# Designing a minibinder against an Enterococcus helix-turn-helix protein

The target is a helix-turn-helix type 11 domain-containing protein from Enterococcus.

Target sequence: MNTRKKRVAKFIQANPTATNQEIAQELDINENSVKAYISQLKRDNFIKVKQDKVGRKIETLDEYEAENINSATAQKIEIKKEAYTKLLNRYMDDFDLTDDIDIHLKLGNSILRILDNL

Starting binder: NSSRRRARRLYYGDKYSYLFNKALKKLFDDDKIKDLLSFIEKLIELYEIKKENSDDYDEEFLENFERFKAIKENLKESLSQ

Predicted structure:
Amino acid sequence: MNTRKKRVAKFIQANPTATNQEIAQELDINENSVKAYISQLKRDNFIKVKQDKVGRKIETLDEYEAENINSATAQKIEIKKEAYTKLLNRYMDDFDLTDDIDIHLKLGNSILRILDNL
Amino acid sequence: NSSRRRARRLYYGDKYSYLFNKALKKLFDDDKIKDLLSFIEKLIELYEIKKENSDDYDEEFLENFERFKAIKENLKESLSQ
């Protein structure tokens, strides 16, 4: 598995406009697996996928570029963590300030929104 | 309507349970997850009380009740890992 993903990464570095079908044919890898490997490489910041009117172009990120994106991702996670912790604490505190069951259920709906957007 | 259906699917599948727990662990430590679990258990009790003592609830209420029960099980699984 890791070897196939590495072969895909190396191939698209040399062929940044290759389609999933071309990659699958050249490397003898199932096209659905190629699609999954590209998604994983993008998620892990090894590549950046651009789309223009001609087609897809994949950029391979070097170590410096990957570090900067990962740092920005980490900062976004910390901001989200702080915001959601404050909201959850407030909703849990507000829950204790009233005995109204309909207000309690509305606070539950607010918590569902947070949990839907993790 | 399609947004609600899509969100419900995210909480019912094994793949989406894994994704939910992974996202949860990125943002919250185990102490906060325990606090959230305790709070979800309180909400489930309130849903039970309203359902037993009232006919004044709709399909959204019932759907959210099932979602909270699923979230409870996912939080318990997250804490056991």
């Amino acid at each position: 598995m890791n070897t196939r993903k590495k072969r895909v990464a190396k191939f698209i570095q040399a062929n940044p406009t290759a389609t999933n079908q071309e990659i699958a044919q050249e490397l003898d890898i199932n096209e659905n697996s190629v699609k999954a490997y590209i998604s994983q490489l993008k998620r892990d910041n090894f590549i950046k996928v651009k789309q223009d009117k001609v087609g897809r172009k994949i950029e391979t990120l070097d170590e410096y570029e990957a570090e900067n994106i990962n740092s920005a991702t980490a900062q976004k996670i910390e901001i989200k963590k702080e915001a959601y912790t404050k909201l959850l604490n407030r909703y849990m505190d507000d829950f204790d300030l009233t005995d109204d069951i309909d207000i309690h259920l509305k606070l539950g709906n607010s918590i569902l929104r947070i949990l839907d957007n993790l | 309507n399609s947004s609600r259906r899509r969100a419900r699917r995210l909480y019912y599948g094994d793949k989406y349970s894994y994704l939910f727990n992974k996202a949860l662990k990125k943002l919250f430590d185990d102490d906060k997850i325990k606090d959230l679990l305790s709070f979800i258990e309180k909400l489930i009790e309130l849903y039970e009380i309203k359902k037993e003592n009232s006919d004044d609830y709709d399909e959204e209420f019932l759907e959210n009740f099932e979602r909270f029960k699923a979230i409870k099980e996912n939080l318990k699984e997250s804490l056991s890992q």

All structures and outcomes here are computed rather than measured, with each effect judged by how a structure prediction model scores the interface.

## Helix 1 and the adjoining loop

Trial 1 makes Leu27→Glu in the starting binder, the first incumbent, and predicted binding is greatly reduced. Leu27 rests against the target's Lys81, Tyr84 and Leu118, whereas the variant cannot be placed reliably. Despite the nearby lysine, this patch probably favors a nonpolar side chain over a carboxylate, which is costly to strip of water.

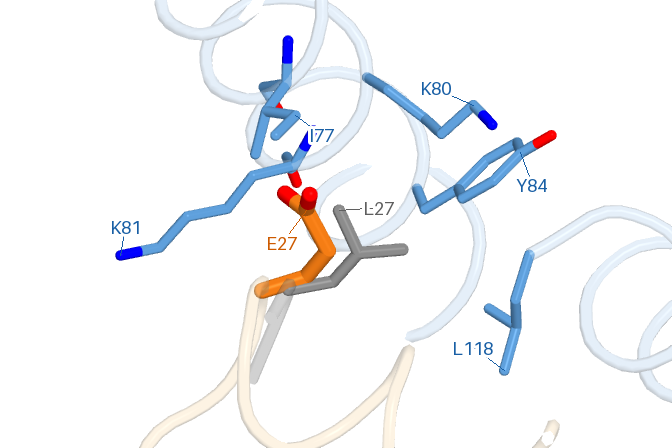
Leu27→Glu overlaid on the earlier pose, with the old side chain gray, the new one orange, and target residues including Lys81, Tyr84 and Leu118 blue. In every panel, a dashed line is a polar contact in that particular model; the text follows the consensus of the predictions, so the two can differ.

Trial 2, Phe28→Tyr + Leu36→Trp + Ile40→Phe, weakens the modelled interaction. In the incumbent, loop residue Phe28 meets the target's Tyr84 and Leu88, while Leu36 and Ile40 in helix 2 only graze the surface around target Ile111. The variant's pose is uncertain. Larger side chains may crowd the interface, but no single one can be blamed.

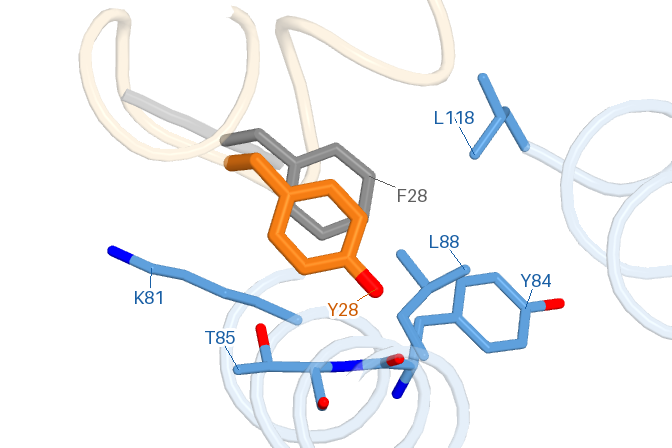
Phe28→Tyr overlaid on the earlier pose, near target Tyr84, Thr85 and Leu88.

In trial 3, Phe20→Glu is inferior by the score. The helix 1 ring lies against target Leu118, and with glutamate no dependable pose emerges. As at position 27, a charge seems a poor replacement for a hydrophobic contact.

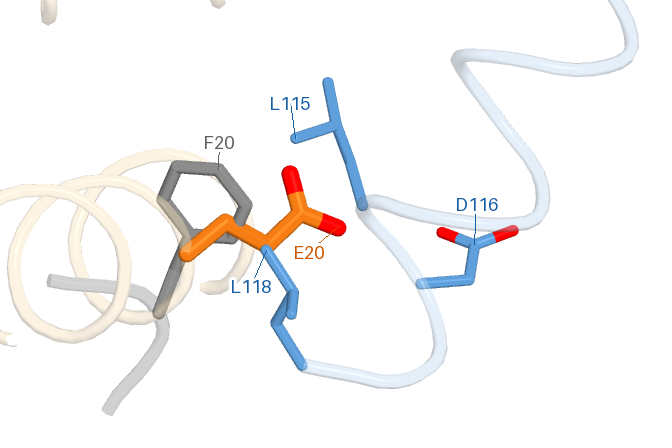
Phe20→Glu with target Leu115, Asp116 and Leu118.

## The contact faces of helices 1 and 2

Trial 4 combines Leu27→Phe + Phe39→Ile + Leu43→His, and predicted binding falls. Besides altering position 27, it replaces Phe39, which contacts target Met92, Phe95 and Ile111, and Leu43, which contacts target Phe95 and Gly108. Changed shape or histidine's polarity could be responsible, but there is no trustworthy pose to inspect.

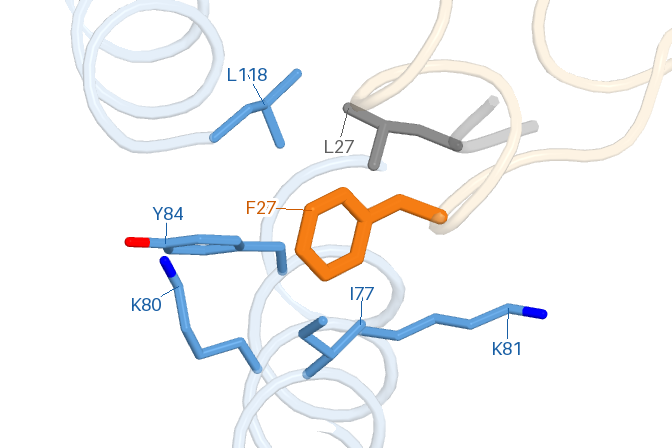
Leu27→Phe among target Ile77, Lys80, Lys81, Tyr84 and Leu118.

With Asp35→Asn + Phe39→Ala in trial 5, the modelled interaction gets weaker. Asp35 only brushes target Met92, while alanine removes a well-engaged ring at position 39. Losing the ring is the likelier cause, although the substitutions come together and the variant's placement is unresolved.

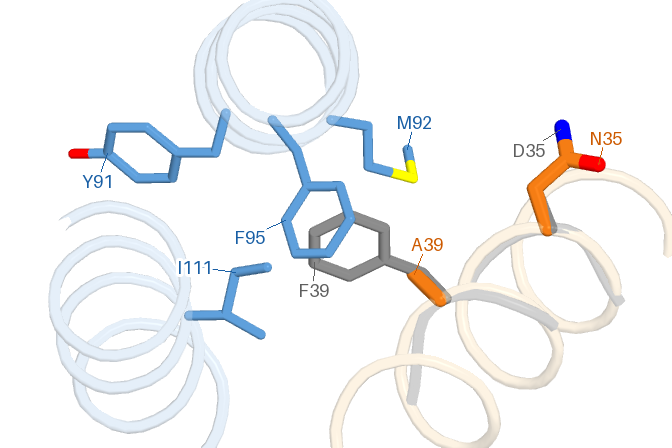
Phe39→Ala and Asp35→Asn overlaid on the earlier pose, with target Tyr91, Met92, Phe95 and Ile111.

Trial 6, Leu19→Ile + Ala23→Lys + Lys26→Leu, improves predicted binding and becomes the incumbent. All three lie in helix 1. Lys23 keeps alanine's contact with target Leu118 and also reaches target Tyr64. Leu26 settles against target Tyr64 and Ile77, where lysine only skimmed Ile77. Position 19 makes no consistent contact either way, while binder Leu36 gains one with target Met92. Broader nonpolar packing plausibly explains the gain, which belongs to the set as a whole.

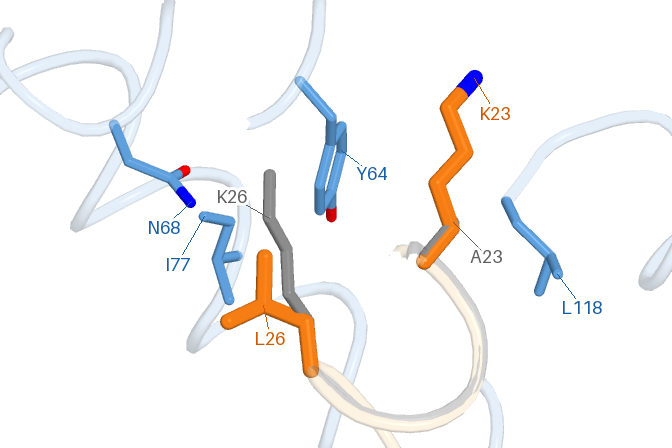
Lys26→Leu and Ala23→Lys, with the old binder overlaid on the new pose, near target Tyr64, Asn68, Ile77 and Leu118.

Trial 7 applies Leu24→Asp + Leu26→Ile to this new incumbent and is inferior by the score. Position 24 loses target Leu118, and position 26 loses target Tyr64 and Ile77. The binder shifts: its Lys15 and Tyr16 engage target Asp116, but its Tyr11 loses hydrogen bonds and its Phe20 leaves target Leu118. The new polar links apparently cannot make up for these losses.

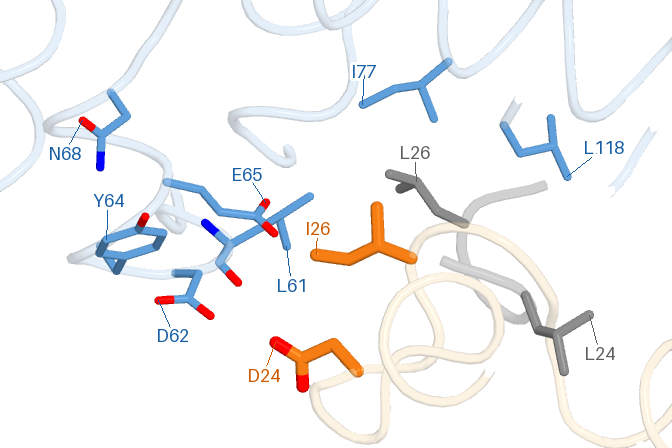
Leu26→Ile and Leu24→Asp with target residues including Tyr64, Ile77 and Leu118.

## Helices 2 and 3

In trial 8, Leu43→Trp + Arg67→Gln reduces predicted binding. Trp43 retains target Phe95 and Gly108, adds His104 and Leu105, and hydrogen-bonds to the His104 backbone. Gln67 in helix 3 still meets target Leu112 but trades the salt bridge with target Asp116 for a hydrogen bond. The binder's Tyr11 also loses its hydrogen bonds, and its Leu36 leaves target Met92. The missing charge or the ring's bulk may outweigh the added contacts.

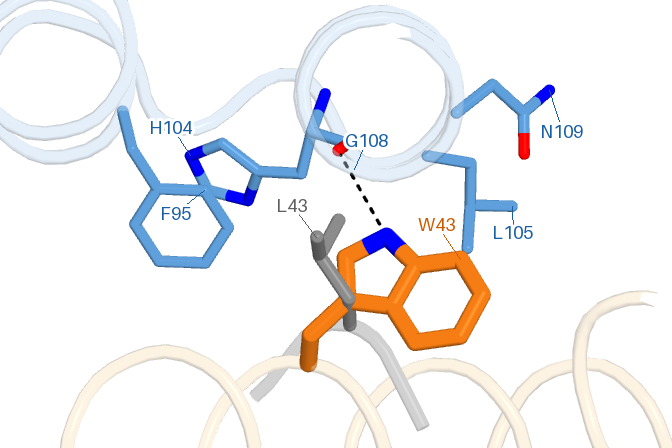
Leu43→Trp beside target Phe95, His104, Leu105, Gly108 and Asn109.

Trial 9, Leu36→Arg + Arg67→Tyr, makes the modelled interaction far weaker. The incumbent's Leu36 touches target Met92 and its Arg67 pairs with target Asp116, but the variant finds no convincing pose. It puts a charge in nonpolar surroundings and removes one that had a partner, and either could be costly.

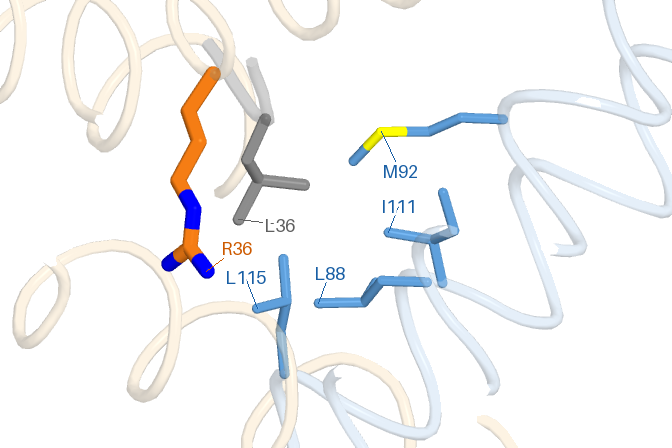
Leu36→Arg overlaid on the earlier pose, with target Leu88, Met92, Ile111 and Leu115.

Trial 10, Ser54→Asn + Lys69→Leu, is superior by the score, and both substitutions are carried forward. Neither loop position 54 nor helix 3 position 69 consistently touches the target, before or after, so the contacts do not explain the gain.

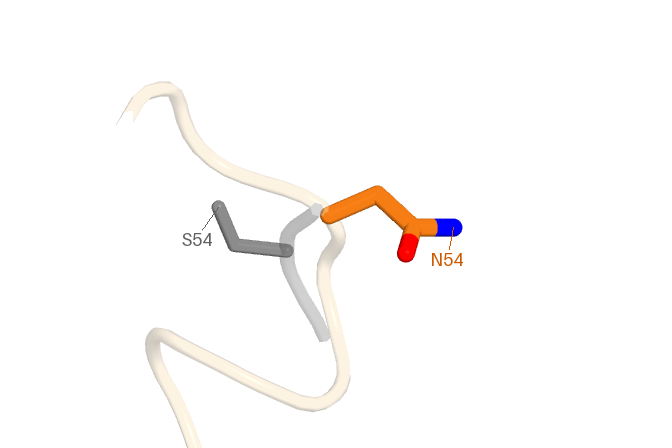
Ser54→Asn, with no target residue near enough to draw.

## Along helix 2

With Leu46→Ala in trial 11, predicted binding is improved, and the variant becomes the incumbent. Leucine lay against target Phe95 and His104, whereas alanine only grazes target Ile101, His104 and Leu105. As the pose shifts, binder Phe39 gains target Tyr91, although binder Leu36 loses target Met92. Contacts seen in the starting design also return: binder Lys50 forms a salt bridge with target Asp102, and binder Phe61 meets target Leu105. The smaller side chain may let its neighbors seat more closely.

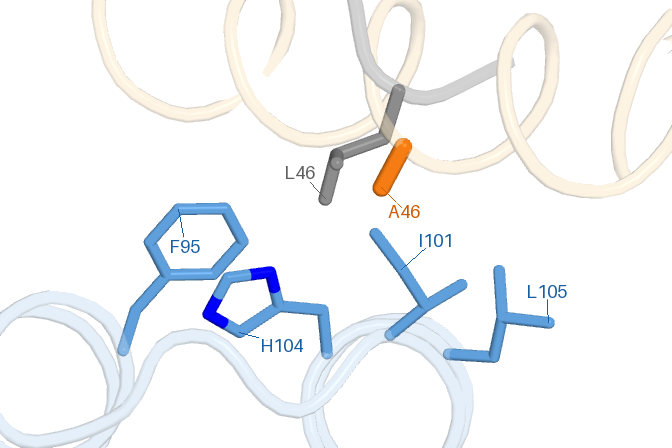
Leu46→Ala with target Phe95, Ile101, His104 and Leu105.

Trial 12, Asp31→Glu, leaves predicted binding essentially unchanged, and the incumbent stays. The pose moves, but neither acid holds a contact with the target from the start of helix 2, so the extra length seems to offer little.

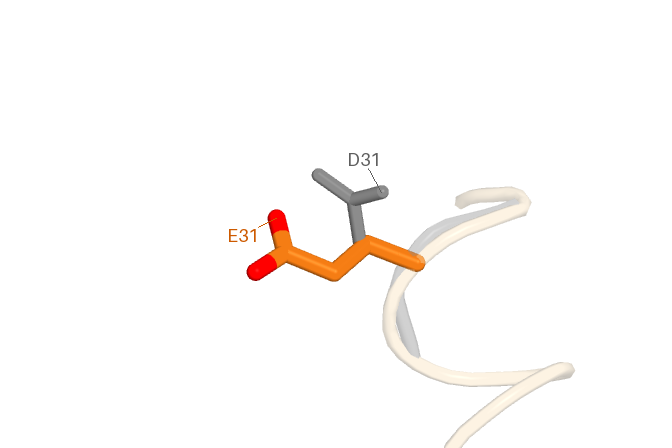
Asp31→Glu, with the old binder overlaid on the new pose and no target residue within drawing range.

In trial 13, Phe39→Val weakens the modelled interaction. Valine keeps target Met92 and Phe95 but no longer reaches Tyr91 or Ile111, and in the shifted pose binder Phe61 loses target Leu105. This single substitution suggests that the patch needs the ring's reach, consistent with the isoleucine and alanine variants of trials 4 and 5.

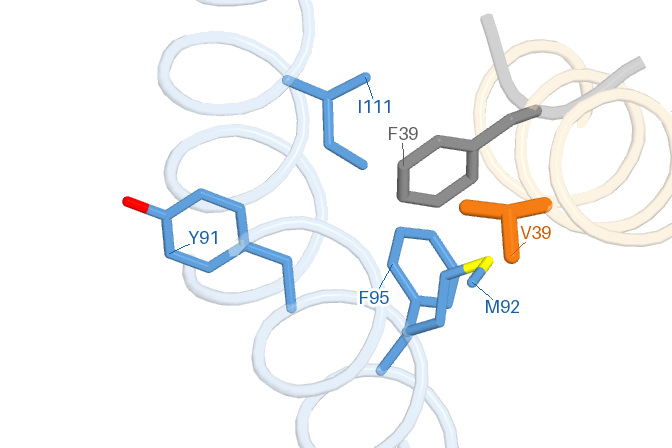
Phe39→Val with target Tyr91, Met92, Phe95 and Ile111.

Trial 14, Lys32→Val, scores about level with the incumbent and is not kept. Lysine's hydrogen bond to target Asn89 gives way to a glancing contact with target Leu88 as the pose shifts. That bond appears dispensable, perhaps because water can replace it.

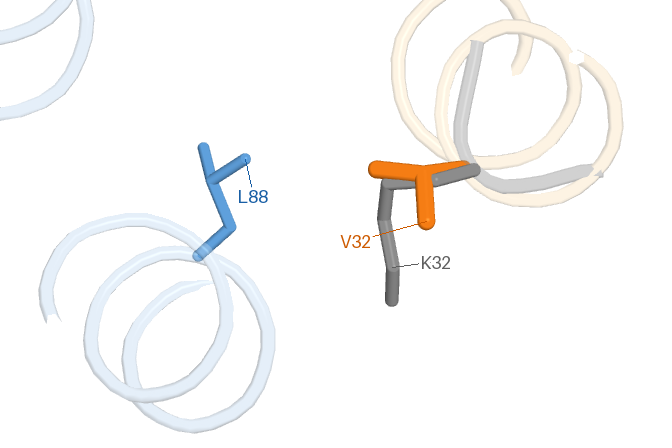
Lys32→Val near target Leu88, with the old binder overlaid on the new pose.

## Helix 1 and the start of helix 2

Lys15→Glu, in trial 15, makes no appreciable difference to predicted binding, so the incumbent stands. The helix 1 lysine has no lasting target contact, and glutamate scarcely reaches target Asn2. Charge reversal is probably tolerated because the position is peripheral.

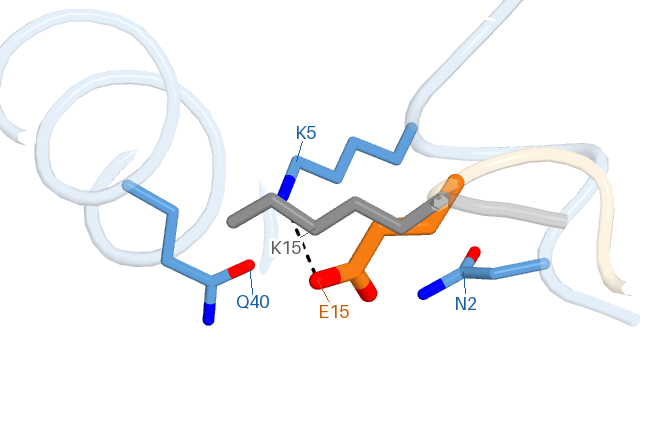
Lys15→Glu near target Asn2, Lys5 and Gln40, with the old binder overlaid on the new pose.

Trial 16 pairs Leu27→Phe + Lys32→Val, and predicted binding is reduced. Phe27 keeps leucine's contacts with target Ile77, Lys80, Lys81 and Leu118 but loses Tyr84. Val32 gives up the bond to target Asn89 and brushes target Thr85 and Leu88. The pose shifts, with binder Phe28 replacing Phe20 against target Leu118. Since Lys32→Val alone is neutral, the likely culprit is Phe27, whose ring may fit this site less well than leucine.

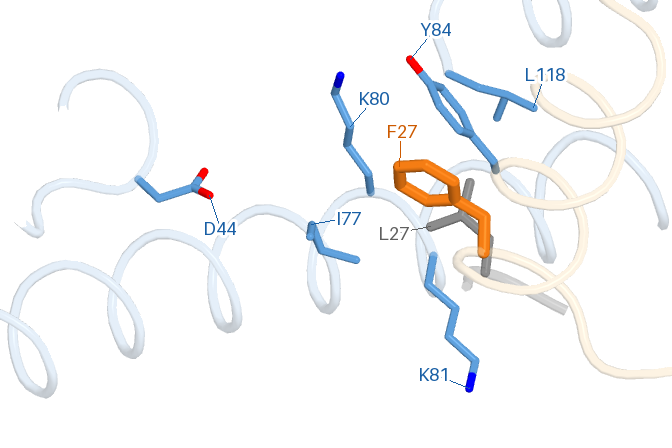
Leu27→Phe with target Asp44, Ile77, Lys80, Lys81, Tyr84 and Leu118.

## The whole interface

The best design is the incumbent from trial 11, carrying Leu19→Ile + Ala23→Lys + Lys26→Leu + Leu46→Ala + Ser54→Asn + Lys69→Leu. It is far superior to the start by the score, and its interface is predicted with confidence.

Final binder: NSSRRRARRLYYGDKYSYIFNKKLKLLFDDDKIKDLLSFIEKLIEAYEIKKENNDDYDEEFLENFERFLAIKENLKESLSQ

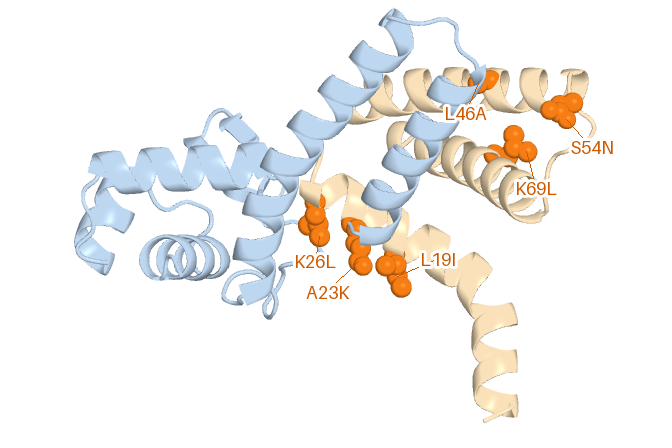
The final complex, with the target pale blue, the binder pale orange and side chains that differ from the start as orange spheres.

The predictions favor a long hydrophobic face with well-matched side-chain sizes. On the binder, this means Phe20 against target Leu115 and Leu118, Leu27 among target Ile77, Tyr84 and Leu118, and an aromatic Phe39 spanning target Tyr91, Met92, Phe95 and Ile111. Binder Phe28, Leu43 and Phe68 extend this face, while a small residue is preferred at 46. Lys23 and Leu26 add packing on helix 1, though their support comes from combined substitutions.

The favored model also pairs binder Lys42, Lys50 and Arg67 with target Asp96, Asp102 and Asp116, respectively, although no trial isolates these salt bridges. The predictions argue against acidic residues at binder positions 20 and 27, a smaller side chain at 39 and, probably, a ring at 27. More tentatively, they disfavor charge at 24 or 36, tryptophan at 43 and the loss of arginine at 67.